# Nanobody substitutions against Drosophila glutathione S-transferase D1

The binder covered a helical surface on the C-terminal domain of glutathione S-transferase D1 from Drosophila melanogaster. Two stretches of the target formed this patch, which was rich in tyrosine and phenylalanine.

Target sequence: CPKKRAVINQRLYFDMGTLYQSFANYYYPQVFAKAPADPEAFKKIEAAFEFLNTFLEGQDYAAGDSLTVADIALVATVSTFEVAKFEISKYANVNRWYENAKKVTPGWEENWAGCLEFKKYF

Starting nanobody: EVQLVESGGRLVRTGGSLRLSCAASGSIDSSYINGWFRQAPGKEREVVALINYSGRWTWHADFVKGRFTISRDNAKNTVYLQMNSLKPEDTAVYYCAAYNLDTGEQYWGQGTQVTVSS

Computed backbone of the complex, before any changes:
Amino acid sequence: CPKKRAVINQRLYFDMGTLYQSFANYYYPQVFAKAPADPEAFKKIEAAFEFLNTFLEGQDYAAGDSLTVADIALVATVSTFEVAKFEISKYANVNRWYENAKKVTPGWEENWAGCLEFKKYF
Amino acid sequence: EVQLVESGGRLVRTGGSLRLSCAASGSIDSSYINGWFRQAPGKEREVVALINYSGRWTWHADFVKGRFTISRDNAKNTVYLQMNSLKPEDTAVYYCAAYNLDTGEQYWGQGTQVTVSS
């Protein structure tokens, strides 16, 4: 379906261009370079989670009623925020979706194992 | 195993430009973040710029924003630092680094000297 595919693509662009970028801009300089925390970069994380929370309002998955590659990509990115101890639960729709997605996403166990190696930096 | 070799450091005048290269031997893939760091005499090593494997994410320290640009060419397994509007305070040994996100391993080059004269 062209409409569903367009939404899936939009969610993938959001993941790559907004959500991932907000994580990297805030955390990577701190973890890899011992740079001080940047409050403006943190505000971008909060804005990204507000957008994601809005996308998920009234629906079970990132692009609608079924699991798609958009969910798989977003779950991986959101899991890095969980490892970094970002307060995901502040965003009710994201939290509901994420807790369900962990149960149903193919390859979750491998993703989480990689996240635990990353956890040592937080 | 990853080995990194910097090149391109030299003496330049204030206001000049210089491009540093960091050639990697070994497999660099999407598991890695690359970066440029510098260390001036008597100072701590500090981050200059970071880049992910695709090159779509970059980050630059405030003291170089608008003047330095990190980039990469994955076909050549090389990361670059374009340095414009150079100032005497940019004088330092510049190091490239690679950080494996999956293993936590960190690799460094030997450093290349950049000297900016008045």

Residues are numbered sequentially along each chain, not by an antibody scheme. All structures and changes in binding were computed, and none was measured.

At the start, the binder's CDR2 lay across target Tyr20 to Pro29, while Ile33 in its CDR1 met target Tyr28 and Phe32. Its CDR3 reached target Lys120 and Tyr121, and its framework touched target Ala33. Each mutant was made from, and compared with, the best design so far, called the template.

## I33V, W57V and Y99L

The I33V, W57V and Y99L mutant looked like a large step backward in predicted binding. In the template, Ile33 had rested against target Tyr28 and Phe32, Trp57 had hydrogen-bonded to target Asn25, and Tyr99 to target Tyr121. All three side chains shrank, and no reliable pose emerged. Lost packing and hydrogen bonds were plausible causes, but no single substitution could be blamed.

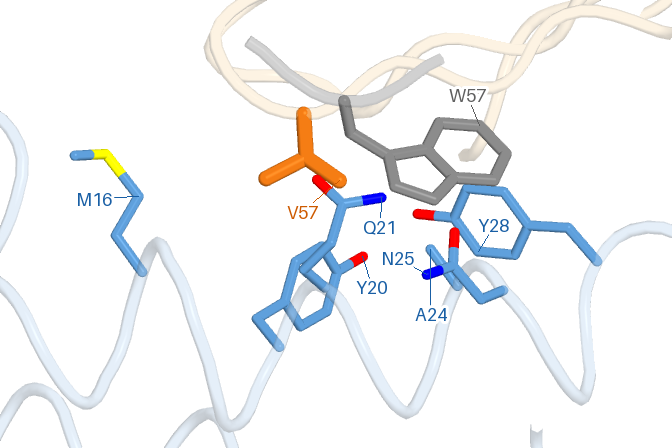
W57V near target Tyr20, Asn25 and Tyr28, with the old side chain gray, the new one orange and target residues blue. These views use one predicted model apiece and draw its polar contacts as dashes; the text goes by what most predictions agree on, which may be fewer bonds.

## Y99K

Against this target, the Y99K variant was predicted to be a better binder than the template. Lysine kept this CDR3 position against target Phe32 and Tyr121 but gave up the tyrosine's hydrogen bond to the latter. Binder Asn100 and Leu101 gained backbone hydrogen bonds to target Tyr121, while binder Trp57 lost its packing against target Asn25. The flexible lysine may have let the loop settle more favorably. This mutant became the template.

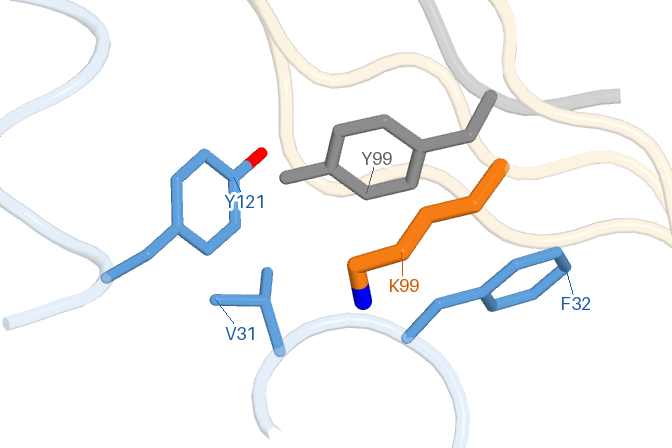
Y99K beside target Val31, Phe32 and Tyr121.

## R56L

With R56L, the binder was expected to bind much as before. Arginine at this CDR2 position had only grazed target Met16 and Gln21, and leucine grazed Gln21 alone. The charge apparently mattered little at the rim, and the template was kept.

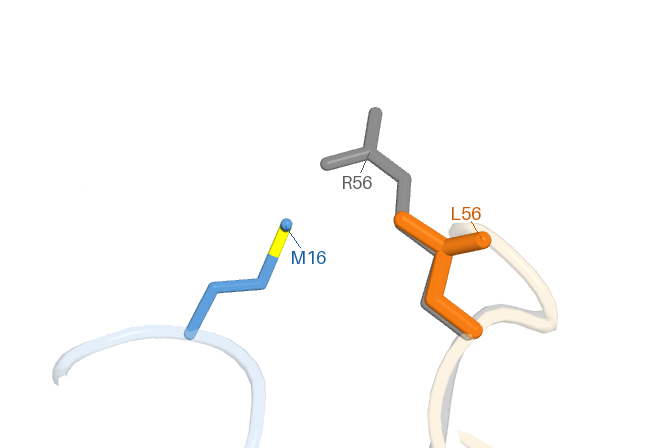
R56L near target Met16.

## N52E

The model's verdict on N52E was essentially unaltered binding. Glutamate preserved the hydrogen bond from this CDR2 position to target Tyr20 and also packed against it, while binder Trp57 lost its contact with that tyrosine. Either polar side chain seemed a suitable partner for the hydroxyl. The template retained Asn52.

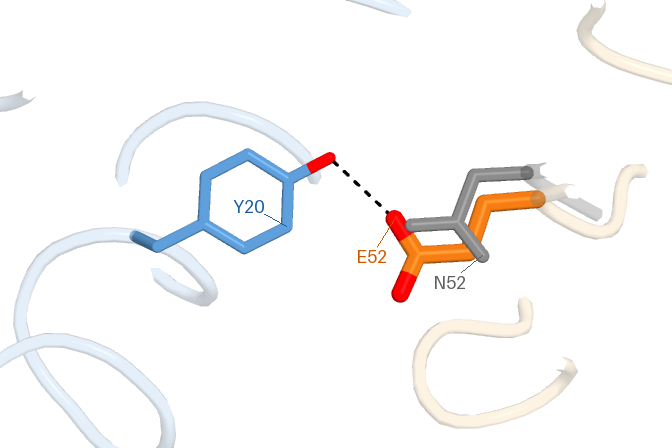
N52E beside target Tyr20.

## L101P

Carrying L101P, the binder was predicted to attach far less firmly. Its Leu101 in CDR3 had lain against target Tyr28 and Phe118 and made a backbone hydrogen bond to target Tyr121. Proline has less reach, lacks an amide hydrogen and restricts the backbone, any of which could have disrupted that arrangement. The mutant could not be placed with confidence and was dropped.

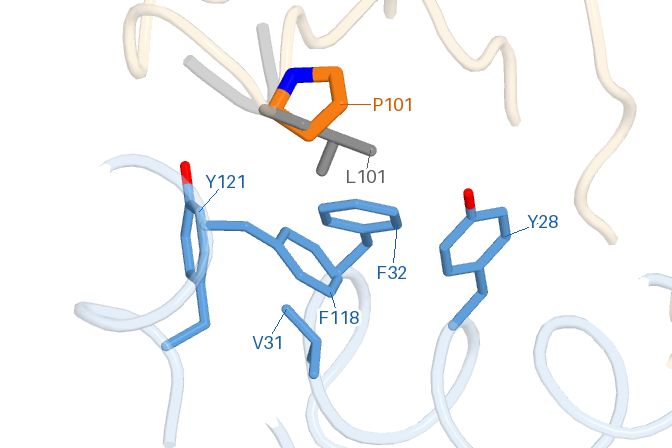
L101P among target Tyr28, Phe118 and Tyr121.

## N100D

Engineered into the template, N100D roughly preserved predicted binding. Binder Asn100 had made a backbone hydrogen bond to target Tyr121, whereas aspartate only brushed that residue. Neither the lost bond nor the new charge in CDR3 appeared to matter much, and the template stayed unchanged.

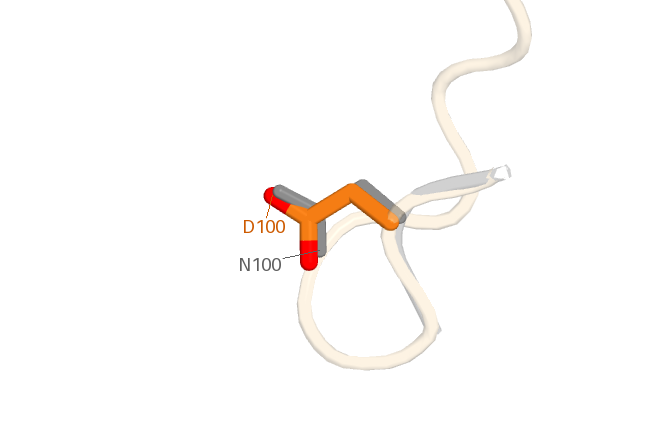
N100D, with no target residue near enough to be drawn.

## N52M

Frankly, the N52M mutant looked like a major setback in the model. Methionine is longer than asparagine and a poor hydrogen-bonding partner, so it probably could not replace the bond to target Tyr20. No dependable pose was available to confirm this, and the binder kept Asn52.

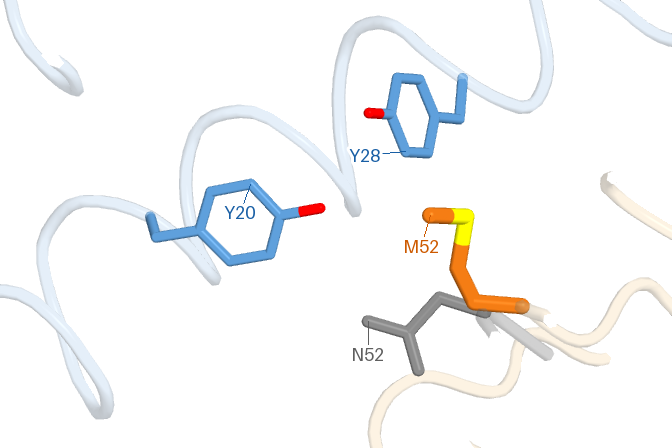
N52M near target Tyr20 and Tyr28.

## I33L, D102V and Q106D

The variant with I33L, D102V and Q106D was a far better predicted binder than the template. In CDR1, Leu33 met target Tyr28 and Phe32 as isoleucine had. In CDR3, Val102 kept the backbone hydrogen bond to target Lys120, and Asp106 only skimmed target Phe32, where glutamine had packed. Binder Asn100 lost its backbone bond to target Tyr121.

These contacts did not explain the gain. Leucine may have fitted the aromatic rings better, or moving a negative charge along CDR3 may have helped, but no substitution was tested alone. All three entered the template.

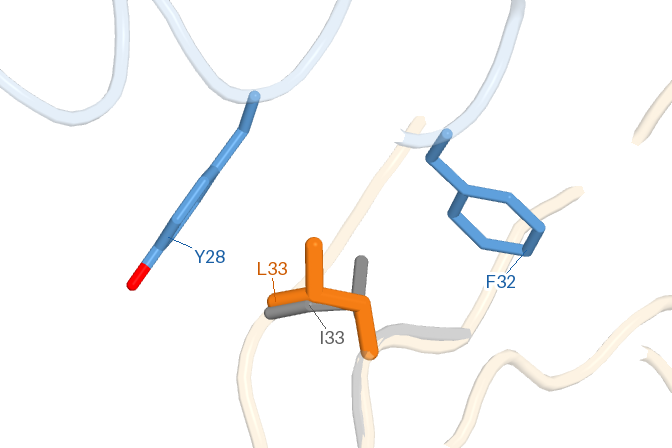
I33L against target Tyr28 and Phe32.

## N52V

With N52V, the binder was expected to bind less avidly. Valine traded the hydrogen bond to target Tyr20 for nonpolar contact with target Tyr28, and was not adopted. Taken with the glutamate and methionine mutants, this suggested that binder position 52 needed a polar group able to reach the tyrosine hydroxyl.

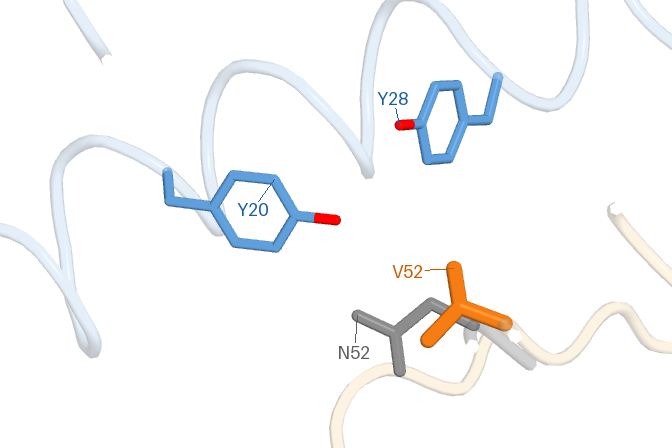
N52V beside target Tyr20 and Tyr28.

## L33Q, L50N and R56H

For L33Q, L50N and R56H, the model returned severely impaired binding. Binder Leu33 and Leu50 had together covered target Tyr28, Pro29 and Phe32, while binder Arg56 had scarcely reached target Gln21. Polar amides probably suited that hydrophobic surface poorly, although the substitutions were not separated and no trustworthy pose resulted. The template stood.

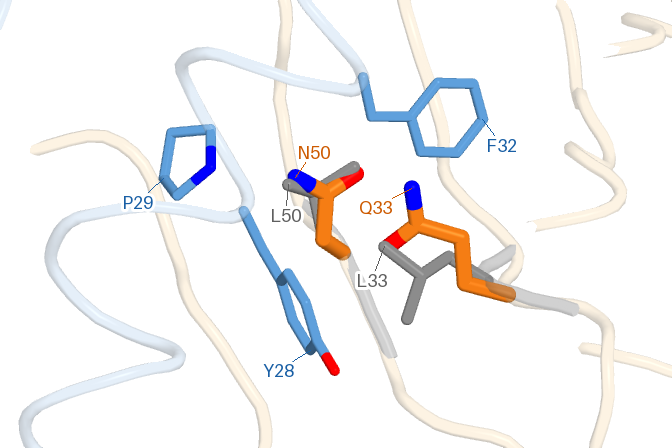
L33Q and L50N laid onto the earlier design's pose, near target Tyr28, Pro29 and Phe32.

## L50I, R56S and D106F

Carrying L50I, R56S and D106F, the binder was predicted to hold the target much less firmly. Its Leu50 in CDR2 had sat against target Pro29 and Phe32, whereas the other two positions had made only marginal contact. Isoleucine's branch near the backbone or the added phenylalanine ring might have disturbed the fit, but without a credible pose the cause remained open. None was carried forward.

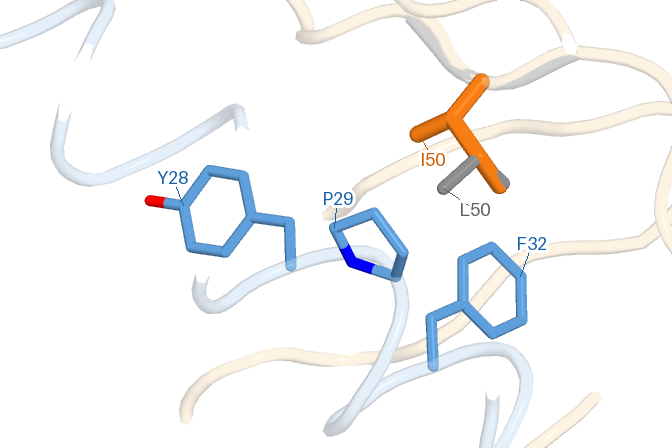
L50I laid onto the earlier design's pose, near target Tyr28, Pro29 and Phe32.

## L101K

Introduced into the template, L101K loosened modelled binding. Lysine kept the backbone hydrogen bond to target Tyr121 but left target Tyr28 and Phe118 for Phe32. Binder Ala97 also lost contact with target Phe32, and binder Lys99 with target Val31. A branched hydrophobic side chain seemed to suit this aromatic site better than a charged one, so leucine stayed.

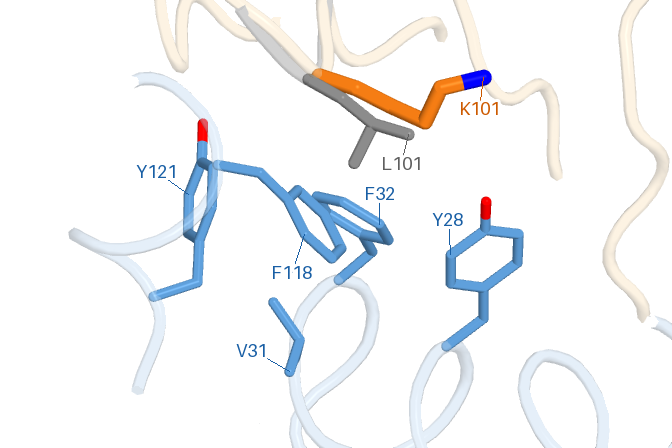
L101K among target Tyr28, Phe32, Phe118 and Tyr121.

## L33W, G35V and T58H

The L33W, G35V and T58H mutant looked like a long step backward in the predictions. In CDR1, Trp33 added target Phe118 to the leucine's contacts, and Val35 pressed on target Phe32, which glycine had hardly met. Position 58 in CDR2 remained peripheral.

The pose shifted, however. Binder Trp59 gained a hydrogen bond to target Asn25, but binder Asn52 lost its bond to target Tyr20, and binder Phe37 and Leu50 came away from target Phe32 and Pro29, respectively. Extra bulk in CDR1 may have displaced the binder, and the template was retained.

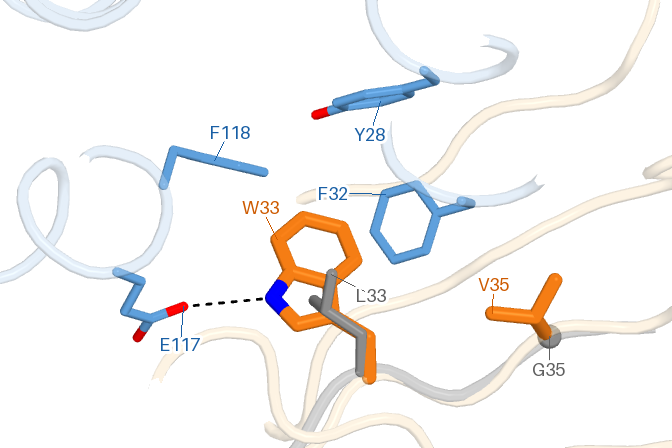
L33W and G35V near target Tyr28, Phe32 and Phe118, with the old binder laid onto the new pose.

## K99Y

The K99Y variant was computed to be a far worse binder than the template. The restored tyrosine touched target Val31, Phe32 and Tyr121 just as lysine had, so the contacts offered no explanation. Lysine had now been preferred in two backgrounds, and it remained.

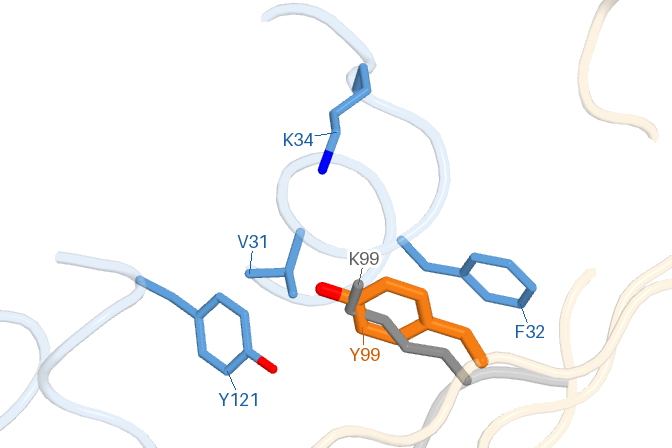
K99Y beside target Val31, Phe32, Lys34 and Tyr121.

## W57F

With W57F, the binder was expected to bind far less avidly. Its Trp57 in CDR2 had spanned target Tyr20, Gln21, Ala24 and Tyr28 and hydrogen-bonded to target Asn25. Phenylalanine reached only target Ala24, Asn25 and Tyr28 and had no ring NH to donate. An aromatic ring alone was apparently insufficient, and tryptophan was kept.

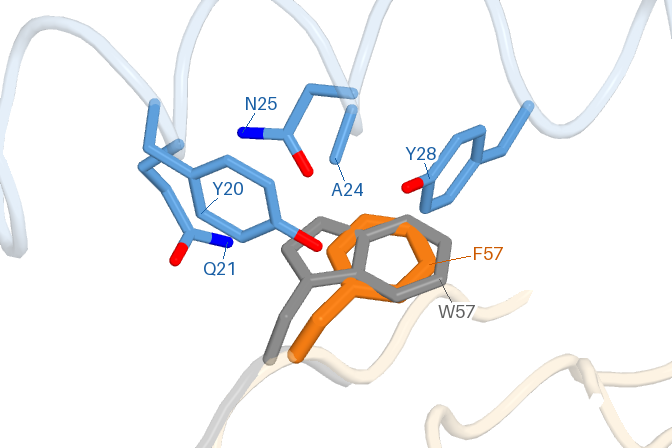
W57F against target Tyr20, Gln21, Ala24, Asn25 and Tyr28.

## W57L

For W57L, the model indicated greatly impaired binding. Leucine offered neither the broad face that had covered the target helix nor a donor for target Asn25, and no convincing pose was found. As with phenylalanine, the loss could have reflected size, hydrogen bonding or both. The template was unchanged.

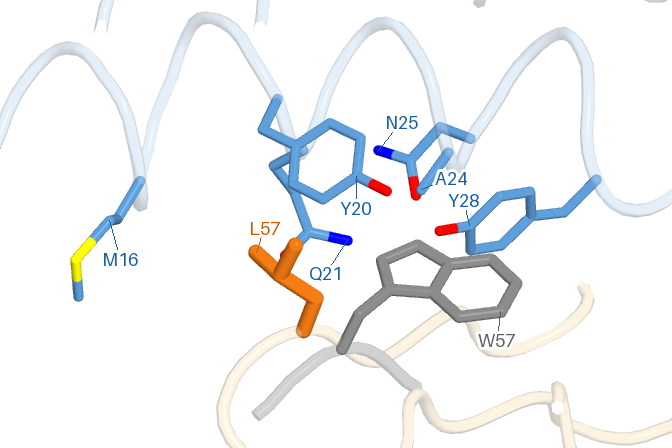
W57L near target Tyr20, Gln21, Ala24, Asn25 and Tyr28.

## The design with I33L, Y99K, D102V and Q106D

The best design overall carried I33L, Y99K, D102V and Q106D. It was predicted to bind far better than the starting nanobody, although its interface was modelled with only moderate confidence.

Final sequence: EVQLVESGGRLVRTGGSLRLSCAASGSIDSSYLNGWFRQAPGKEREVVALINYSGRWTWHADFVKGRFTISRDNAKNTVYLQMNSLKPEDTAVYYCAAKNLVTGEDYWGQGTQVTVSS

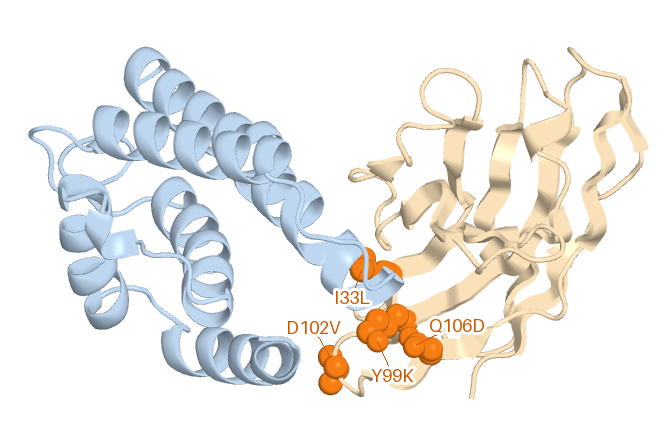
The whole final complex, with the target pale blue, the binder pale orange and side chains that differ from the start as orange spheres.

The predictions favored a binder that covered target Tyr28, Pro29, Phe32 and Phe118 with medium-sized hydrophobic side chains, here leucines at 33, 50 and 101, though only position 101 was tested alone. In CDR2 they favored tryptophan at 57, bonded to target Asn25, and asparagine or glutamate at 52, bonded to target Tyr20. In CDR3 they preferred lysine to tyrosine at 99, with the loop backbone bonded to target Lys120 and Tyr121. Binder Leu33, Val102 and Asp106 were supported only as a set, while positions 56 and 100 each tolerated the one substitution tried alone.

The predictions argued against smaller side chains at binder position 57, nonpolar ones at 52, and proline or lysine at 101. Less directly, the combined mutants warned against polar residues at 33 and 50, and against added bulk at 33 and 35.